# An antibody Fv against thioredoxin

The target is thioredoxin from Bacillales: MKELQENELESIKDDVYLLYLYTPFCGTCQLAAKMLSVAEEMLPGVAFYKNNVNYSPVFAKAFQIESVPCFLLFKDGKLVEKGYAFRSVSYLYELIKQKTSETSSM

The starting Fv, numbered sequentially along each chain: VH: QVQLVQSGAEVKKPGASVKVSCKASGYTFTDSQMNWMRQAPGQGLEWMGWILVLLRRRKYADKFQGRVTFTLDTSISTAYMELSRLRSDDTAVYYCARMIFMEEFYLDYWGQGTLVTVSS VL: DVVMTQSPLSLPVTLGQPASISCRSSQSVDPSIPTNNFHWYLQKPGQSPQLLIYKVSNRFSGVPDRFSGSGSGTDFTLKISRVEAEDVGVYYCMQDRKGRNTFGQGTKLEIK

Folding the sequences together gives this model.
Amino acid sequence: MKELQENELESIKDDVYLLYLYTPFCGTCQLAAKMLSVAEEMLPGVAFYKNNVNYSPVFAKAFQIESVPCFLLFKDGKLVEKGYAFRSVSYLYELIKQKTSETSSM
Amino acid sequence: QVQLVQSGAEVKKPGASVKVSCKASGYTFTDSQMNWMRQAPGQGLEWMGWILVLLRRRKYADKFQGRVTFTLDTSISTAYMELSRLRSDDTAVYYCARMIFMEEFYLDYWGQGTLVTVSS
Amino acid sequence: DVVMTQSPLSLPVTLGQPASISCRSSQSVDPSIPTNNFHWYLQKPGQSPQLLIYKVSNRFSGVPDRFSGSGSGTDFTLKISRVEAEDVGVYYCMQDRKGRNTFGQGTKLEIK
């Protein structure tokens, strides 16, 4: 996952991307990052970025970030998912695939 | 008390540019995607594009790609639409409308419209 | 490349009678997909457009219950059970798909 600072977010050109929010001293963030790295390999149509939320206070307030680890999933200029539960690689894969699909599996 | 207040009517010559402002109040400006539409006299609504305020991410309708630019001044909660190389068929009322991009995805509040007249 | 086709384009209605407006999209709508939605707007004479129905069938705040939306796939209908004078204006369907908003041509509702 590529690190992006708050002032670099406008350089994102992807229509579908995940922004992973973390802090360096968060133990659960290390496990979340590992799970997201595996999910990234399974989802080549979704760009994955990470941001140290300590350097992004305006961003954290605007998206009402309550805790880390957290991920924000964007599609077509919309925040389609804000997640605090990482559970498993399978969970993340299915959730991200569902939320970014152009067709319903329902 | 959500309000979107647009700049006043403008008269322009062909080949000029116009910059329409849309000042937001009554909500957190960075929570929105600002959309721009226009309506030629006697015609229907036409979407021009949007800007995602917090991320400054832009999308333009293909018809306007290369002629339209969306900008922001977040210090005064204002969005701008600039249309260049104006032609007589750009005569229209231009609207801004917001979408809260974290909830329901619809255009709930619209500006009052700005008439732009392009004539020689 | 979404094309939204409304029918009829002009709709004269007697006060108190029902009205029905159809909209067909060239691309399927799925409201369970957050980035593929369908809405109805009303533009009253001399006013900005206002949201009427969102996600096919949900009335926006303050919209009277004589308005209802229905449909699925590519075919959608707005119904007014009993037309009132304040319902005069141009009705637009709209699809939000792949980050692009596409309006129908509009249906002008008039009292005859």

Every structure and binding effect here is predicted by computer rather than measured.

## The CDR-L3 and CDR-H2 loops

Do VL K98I and G99T tend to improve or spoil binding? They are predicted to spoil it badly, so the starting design remains the parent, the best design so far. VL K98 lies against target E102, while VL G99 grazes target D76. The variant has no reliable placement, perhaps because two branched side chains cost the loop a useful charge and its flexibility.

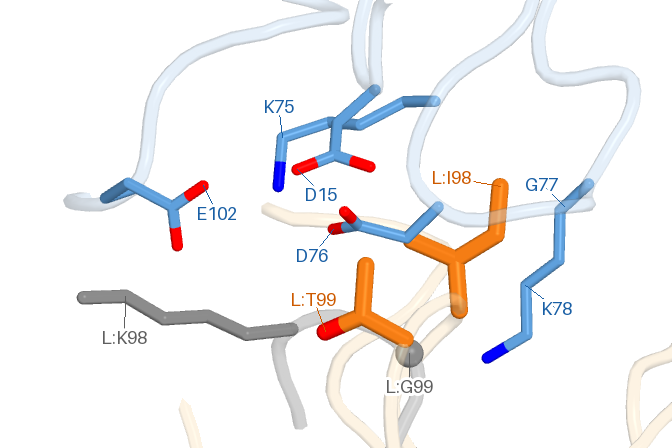
VL K98I and G99T overlaid on the parent's pose near target D76 and E102, with old side chains gray, new ones orange and target residues blue. The close-ups each come from a single predicted structure, whose polar contacts are dashed; the text goes by what most predictions agree on, which may be fewer bonds.

What is the expected effect of VH L54Y and M102R with VL D30Q? Binding is expected to diminish sharply. VH L54 and M102 cover a hydrophobic patch of target F59, A62, F63 and L79, and VL D30 hydrogen-bonds to target S104. Extra bulk and charge may suit that patch poorly, though the new contacts are uncertain.

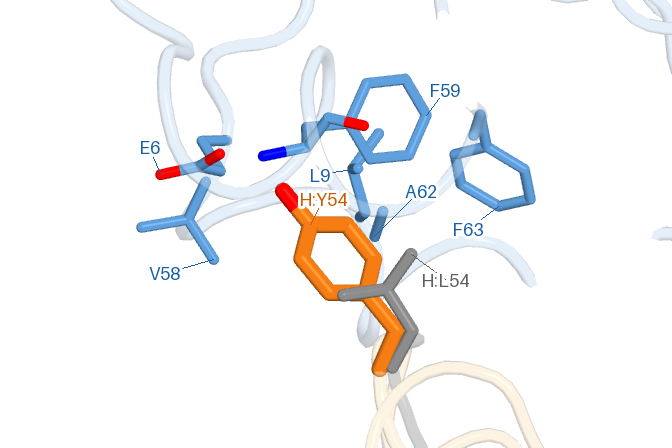
VH L54Y overlaid on the parent's pose near target F59, A62 and F63.

Is the variant with VH R58Q and F105Q a stronger binder? No, it is predicted to be weaker. VH R58 has no consistent partner, whereas VH F105 rests against target K78. Losing the ring is a plausible cause, but no dependable model of the complex supports this.

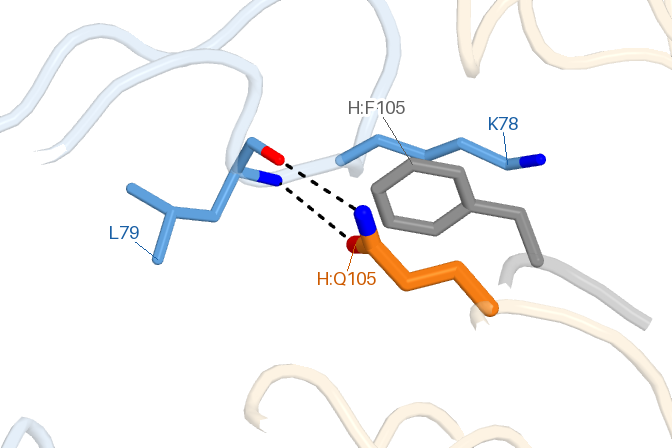
VH F105Q beside target K78 and L79.

## Around target K78 and A62

Do VH Q33N and M99E improve or spoil binding? They are predicted to improve it, and this variant becomes the parent. VH E99 keeps methionine's packing against target K78 and adds a salt bridge. That may outweigh the hydrogen bond to target G77's backbone that the shorter VH N33 gives up, although neighboring contacts also change.

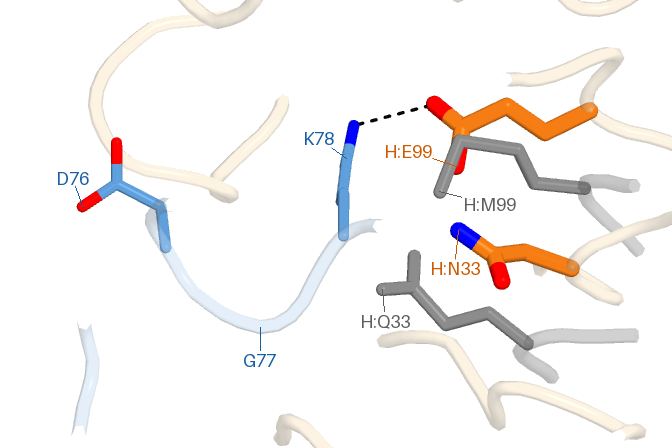
VH M99E and Q33N beside target G77 and K78.

What should VH L54I and K59L with VL S32D do to binding? They are expected to diminish it greatly. In the parent, VH L54 meets target A62 and F63, VH K59 brushes target D15 and D76, and VL S32 skims the target's tail. The variant cannot be placed reliably; altered branching or lost charge complementarity could be responsible.

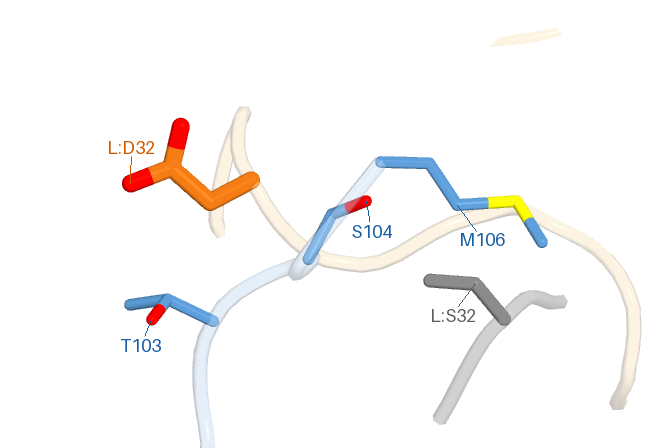
VL S32D overlaid on the parent's pose near target S104 and M106.

Do VH D31R and N33Q make a stronger binder? No, the prediction is a weaker one. VH R31 makes fuller contact with target Q64 than aspartate does, but VH Q33 only grazes target G77 and K78. Losses elsewhere may matter more: VH T30 leaves target A62, and VH M102 loses its backbone hydrogen bond to target L79.

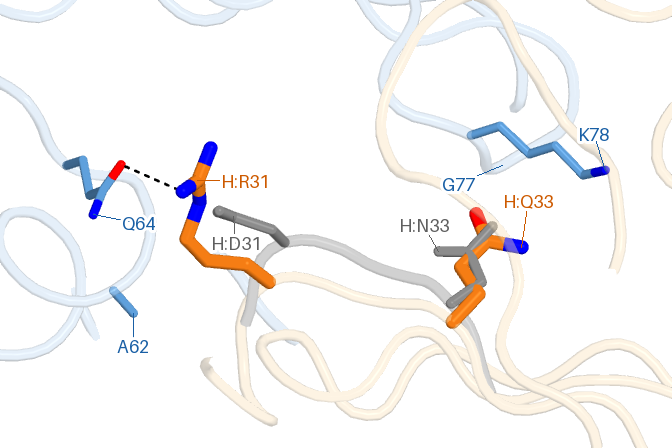
VH D31R and N33Q with target Q64, G77 and K78.

Do VH D31R, L54V and E99M help or harm binding? They are predicted to help, and all three carry forward. Where aspartate only skims target Q64, VH R31 hydrogen-bonds to it and packs against it and target A62. The smaller VH V54 adds target F59 to its contacts. VH M99 gives up the salt bridge, while VH N33 and F101 gain hydrogen bonds to the backbone of target G77 and L79. Better overall fit seems to compensate, but no single mutation can take the credit.

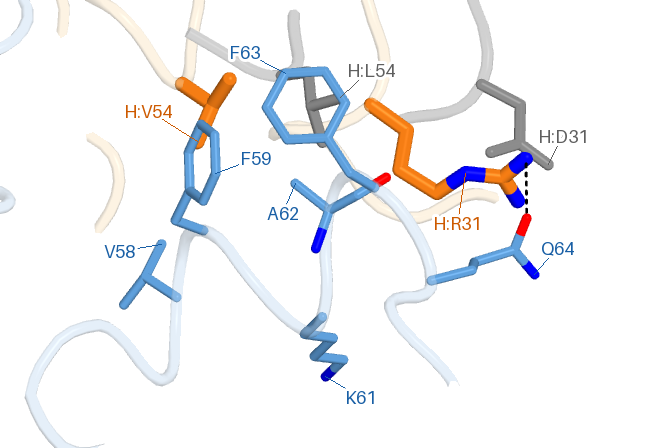
VH L54V and D31R against target F59, A62, F63 and Q64.

What effect is expected from VH N33Q with VL N37F? Binding is expected to strengthen, making this the new parent. VH Q33 keeps the hydrogen bond to target G77's backbone. VL N37 has no regular partner, but VL F37 lies against target K78, plausibly covering the hydrocarbon stretch of that lysine.

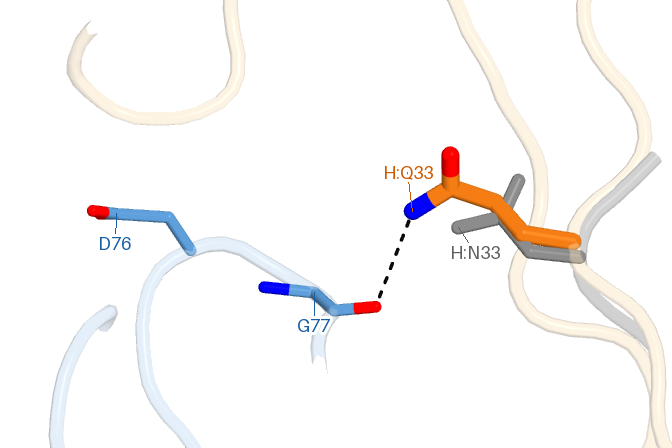
VH N33Q beside target D76 and G77.

## The target's K75 to L79 turn and its tail

Is the VL F37E, K98Y and G99H variant a stronger binder? No, it is predicted to be far weaker. It removes the ring against target K78 and puts aromatic side chains at two positions that only brush target D76. Lost packing and crowding are both possible, but the bound arrangement is uncertain.

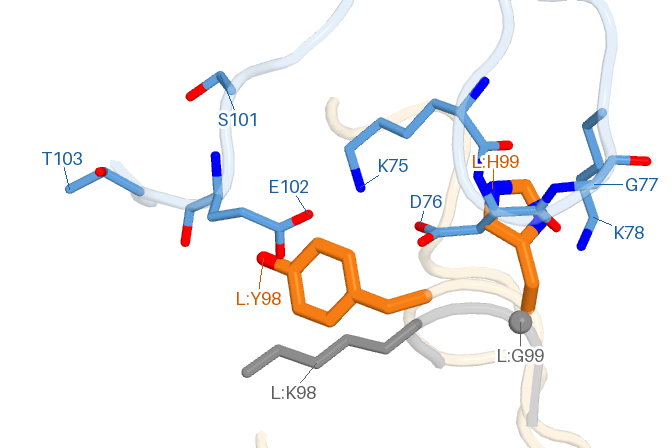
VL G99H and K98Y overlaid on the parent's pose near target D76, K78 and E102.

Does VH Q33Y with VL D30S tend to improve or spoil binding? The pair spoils predicted binding severely. VH Y33 keeps the hydrogen bond to target G77, adds one to target L79 and meets target K78. However, VL S30 loses the bond to target S104, the Fv shifts, and VH V54 leaves target F59. Local gains apparently fail to repay the wider disruption.

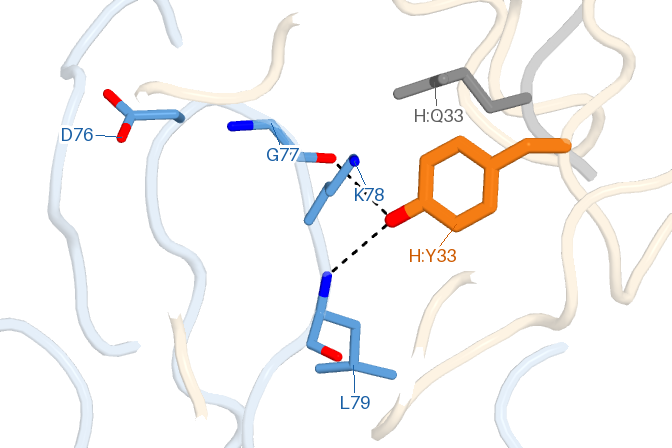
VH Q33Y beside target G77, K78 and L79.

How are VH F101V and VL I33D expected to affect binding? Little change is expected, and the parent stays. VH V101 loses packing against target L79 but keeps their backbone hydrogen bond and its contact with target F63. VL D33 trades packing against target E102 and T103 for a salt bridge to target K75, close to the like charge of target D76. Gains and losses may cancel.

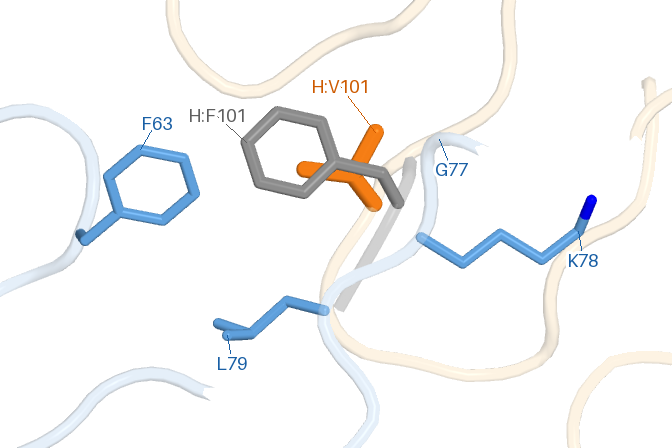
VH F101V beside target F63 and L79.

Do VL D30L, T35S and G99S give a stronger binder? No, computed binding is much weaker. Leucine cannot reproduce VL D30's hydrogen bond to target S104. Serine lacks the methyl group of VL T35, which nestles against target K75, D76 and K78, and VL S99 adds bulk nearby. Without a trustworthy pose, each remains only a possible cause.

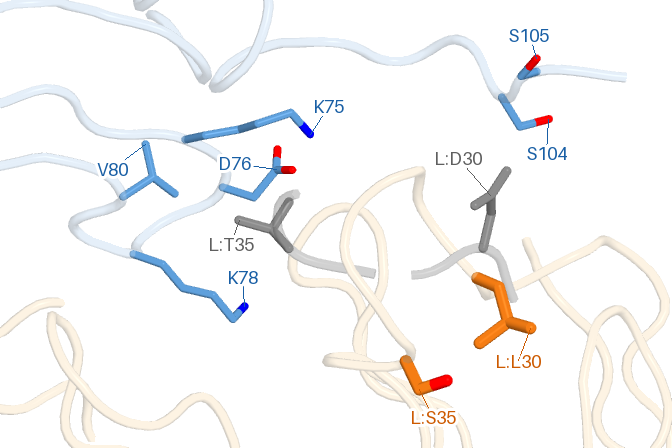
VL T35S and D30L overlaid on the parent's pose near target K75, D76 and S104.

## CDR-H3 and its neighbors

Do VH F101L and VL T35L improve or spoil binding? They are predicted to spoil it markedly. VH L101 still touches target F63 but loses both packing and the backbone bond with target L79. VL L35 packs against target K75, K78 and V80, without threonine's hydrogen bonds to target K75 and D76. Nonpolar contact seems a poor substitute for these bonds.

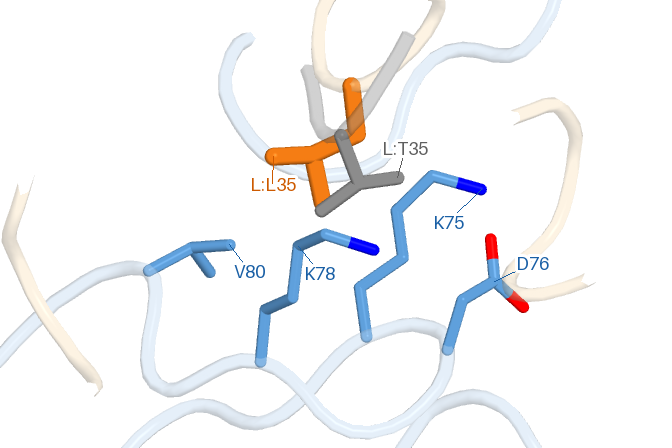
VL T35L among target K75, D76, K78 and V80.

What is the likely effect of VH F105W with VL K98G? Binding is expected to fall steeply. VH W105 meets target P57, V58 and K61 instead of K78, and VL G98 sits near target Q64 instead of D76 and E102. VH F101 also loses target L79. The Fv sits differently, perhaps because tryptophan is too large for the original site or glycine loosens CDR-L3.

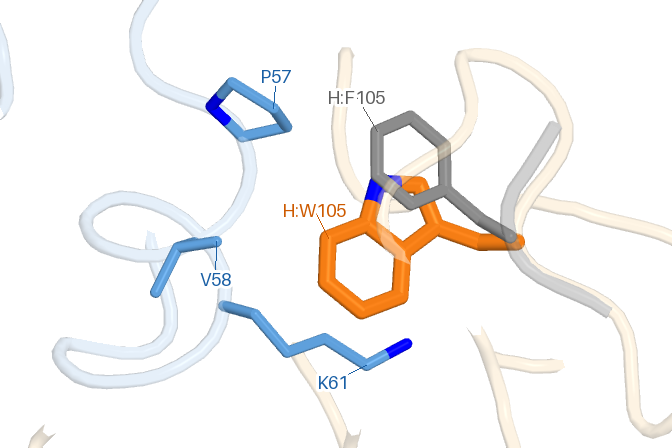
VH F105W near target P57, V58 and K61, with the parent overlaid on the new pose.

Is the variant with VH F101Y and VL F37Q a stronger binder? No, it is modelled as weaker. VH Y101 retains target F63 and the backbone bond to target L79, but no longer packs against that leucine. VL Q37 loses target K78, and VL T35 loses its hydrogen bond to target D76. More polar side chains may cover these surfaces less well.

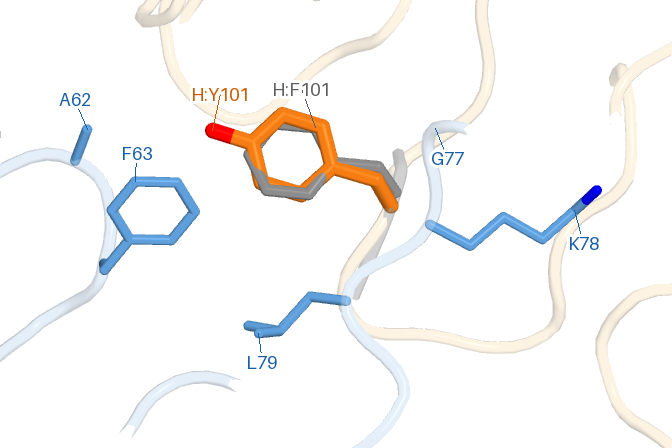
VH F101Y beside target F63 and L79.

Do VH L55V, F101S and F105V tend to help or harm binding? They are predicted to harm it greatly. In the parent, VH L55 reaches target L9, F59, F63 and F74, while the two rings cover target F63, K78 and L79. Shrinking all three probably removes too much hydrophobic contact, though no convincing complex emerges.

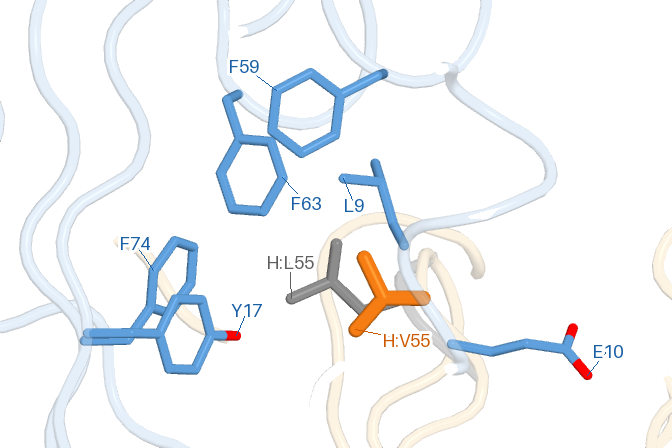
VH L55V overlaid on the parent's pose near target L9, F59, F63 and F74.

## What this thioredoxin wants from a binder

The best design comes from the step combining VH N33Q and VL N37F: VH: QVQLVQSGAEVKKPGASVKVSCKASGYTFTRSQMNWMRQAPGQGLEWMGWILVVLRRRKYADKFQGRVTFTLDTSISTAYMELSRLRSDDTAVYYCARMIFMEEFYLDYWGQGTLVTVSS VL: DVVMTQSPLSLPVTLGQPASISCRSSQSVDPSIPTNFFHWYLQKPGQSPQLLIYKVSNRFSGVPDRFSGSGSGTDFTLKISRVEAEDVGVYYCMQDRKGRNTFGQGTKLEIK

It differs from the start by VH D31R, VH L54V and VL N37F, and is predicted to bind far better, with a confidently modelled interface.

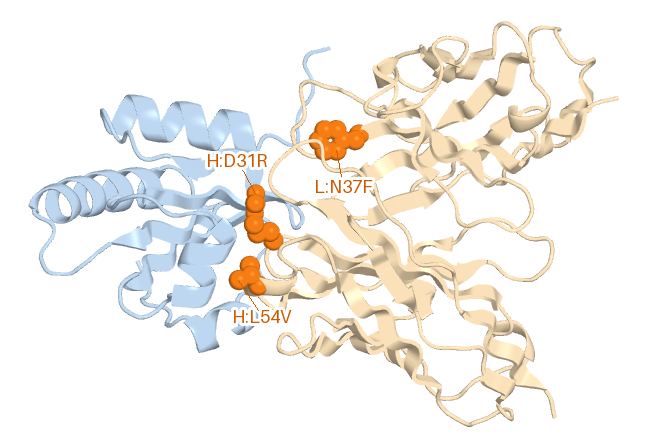
The whole final complex, with the target pale blue, the binder pale orange and side chains that differ from the start as orange spheres.

The predictions favor nonpolar cover for the patch around target F59 and F63: valine at VH 54, leucine at VH 55 and phenylalanine at VH 101, although valine there is tolerated alongside VL I33D. At the patch's edge, VH R31 reaches target Q64, but its value appears to depend on accompanying mutations.

Around target K78, they favor packing from VH M99, VH F105 and VL F37, with VL D96 supplying the opposite charge. They also favor keeping the hydrogen bonds from VH Q33 to target G77, VH F101's backbone to target L79, VL T35 to target K75 and D76, and VL D30 to target S104.

They disfavor combinations that put larger rings at VH 33, 54 or 105, strip the ring from VH 105 or VL 37, or replace VL D30, T35, K98 or G99. Because every step changes several residues, these preferences are firmer for the combinations than for any single mutation.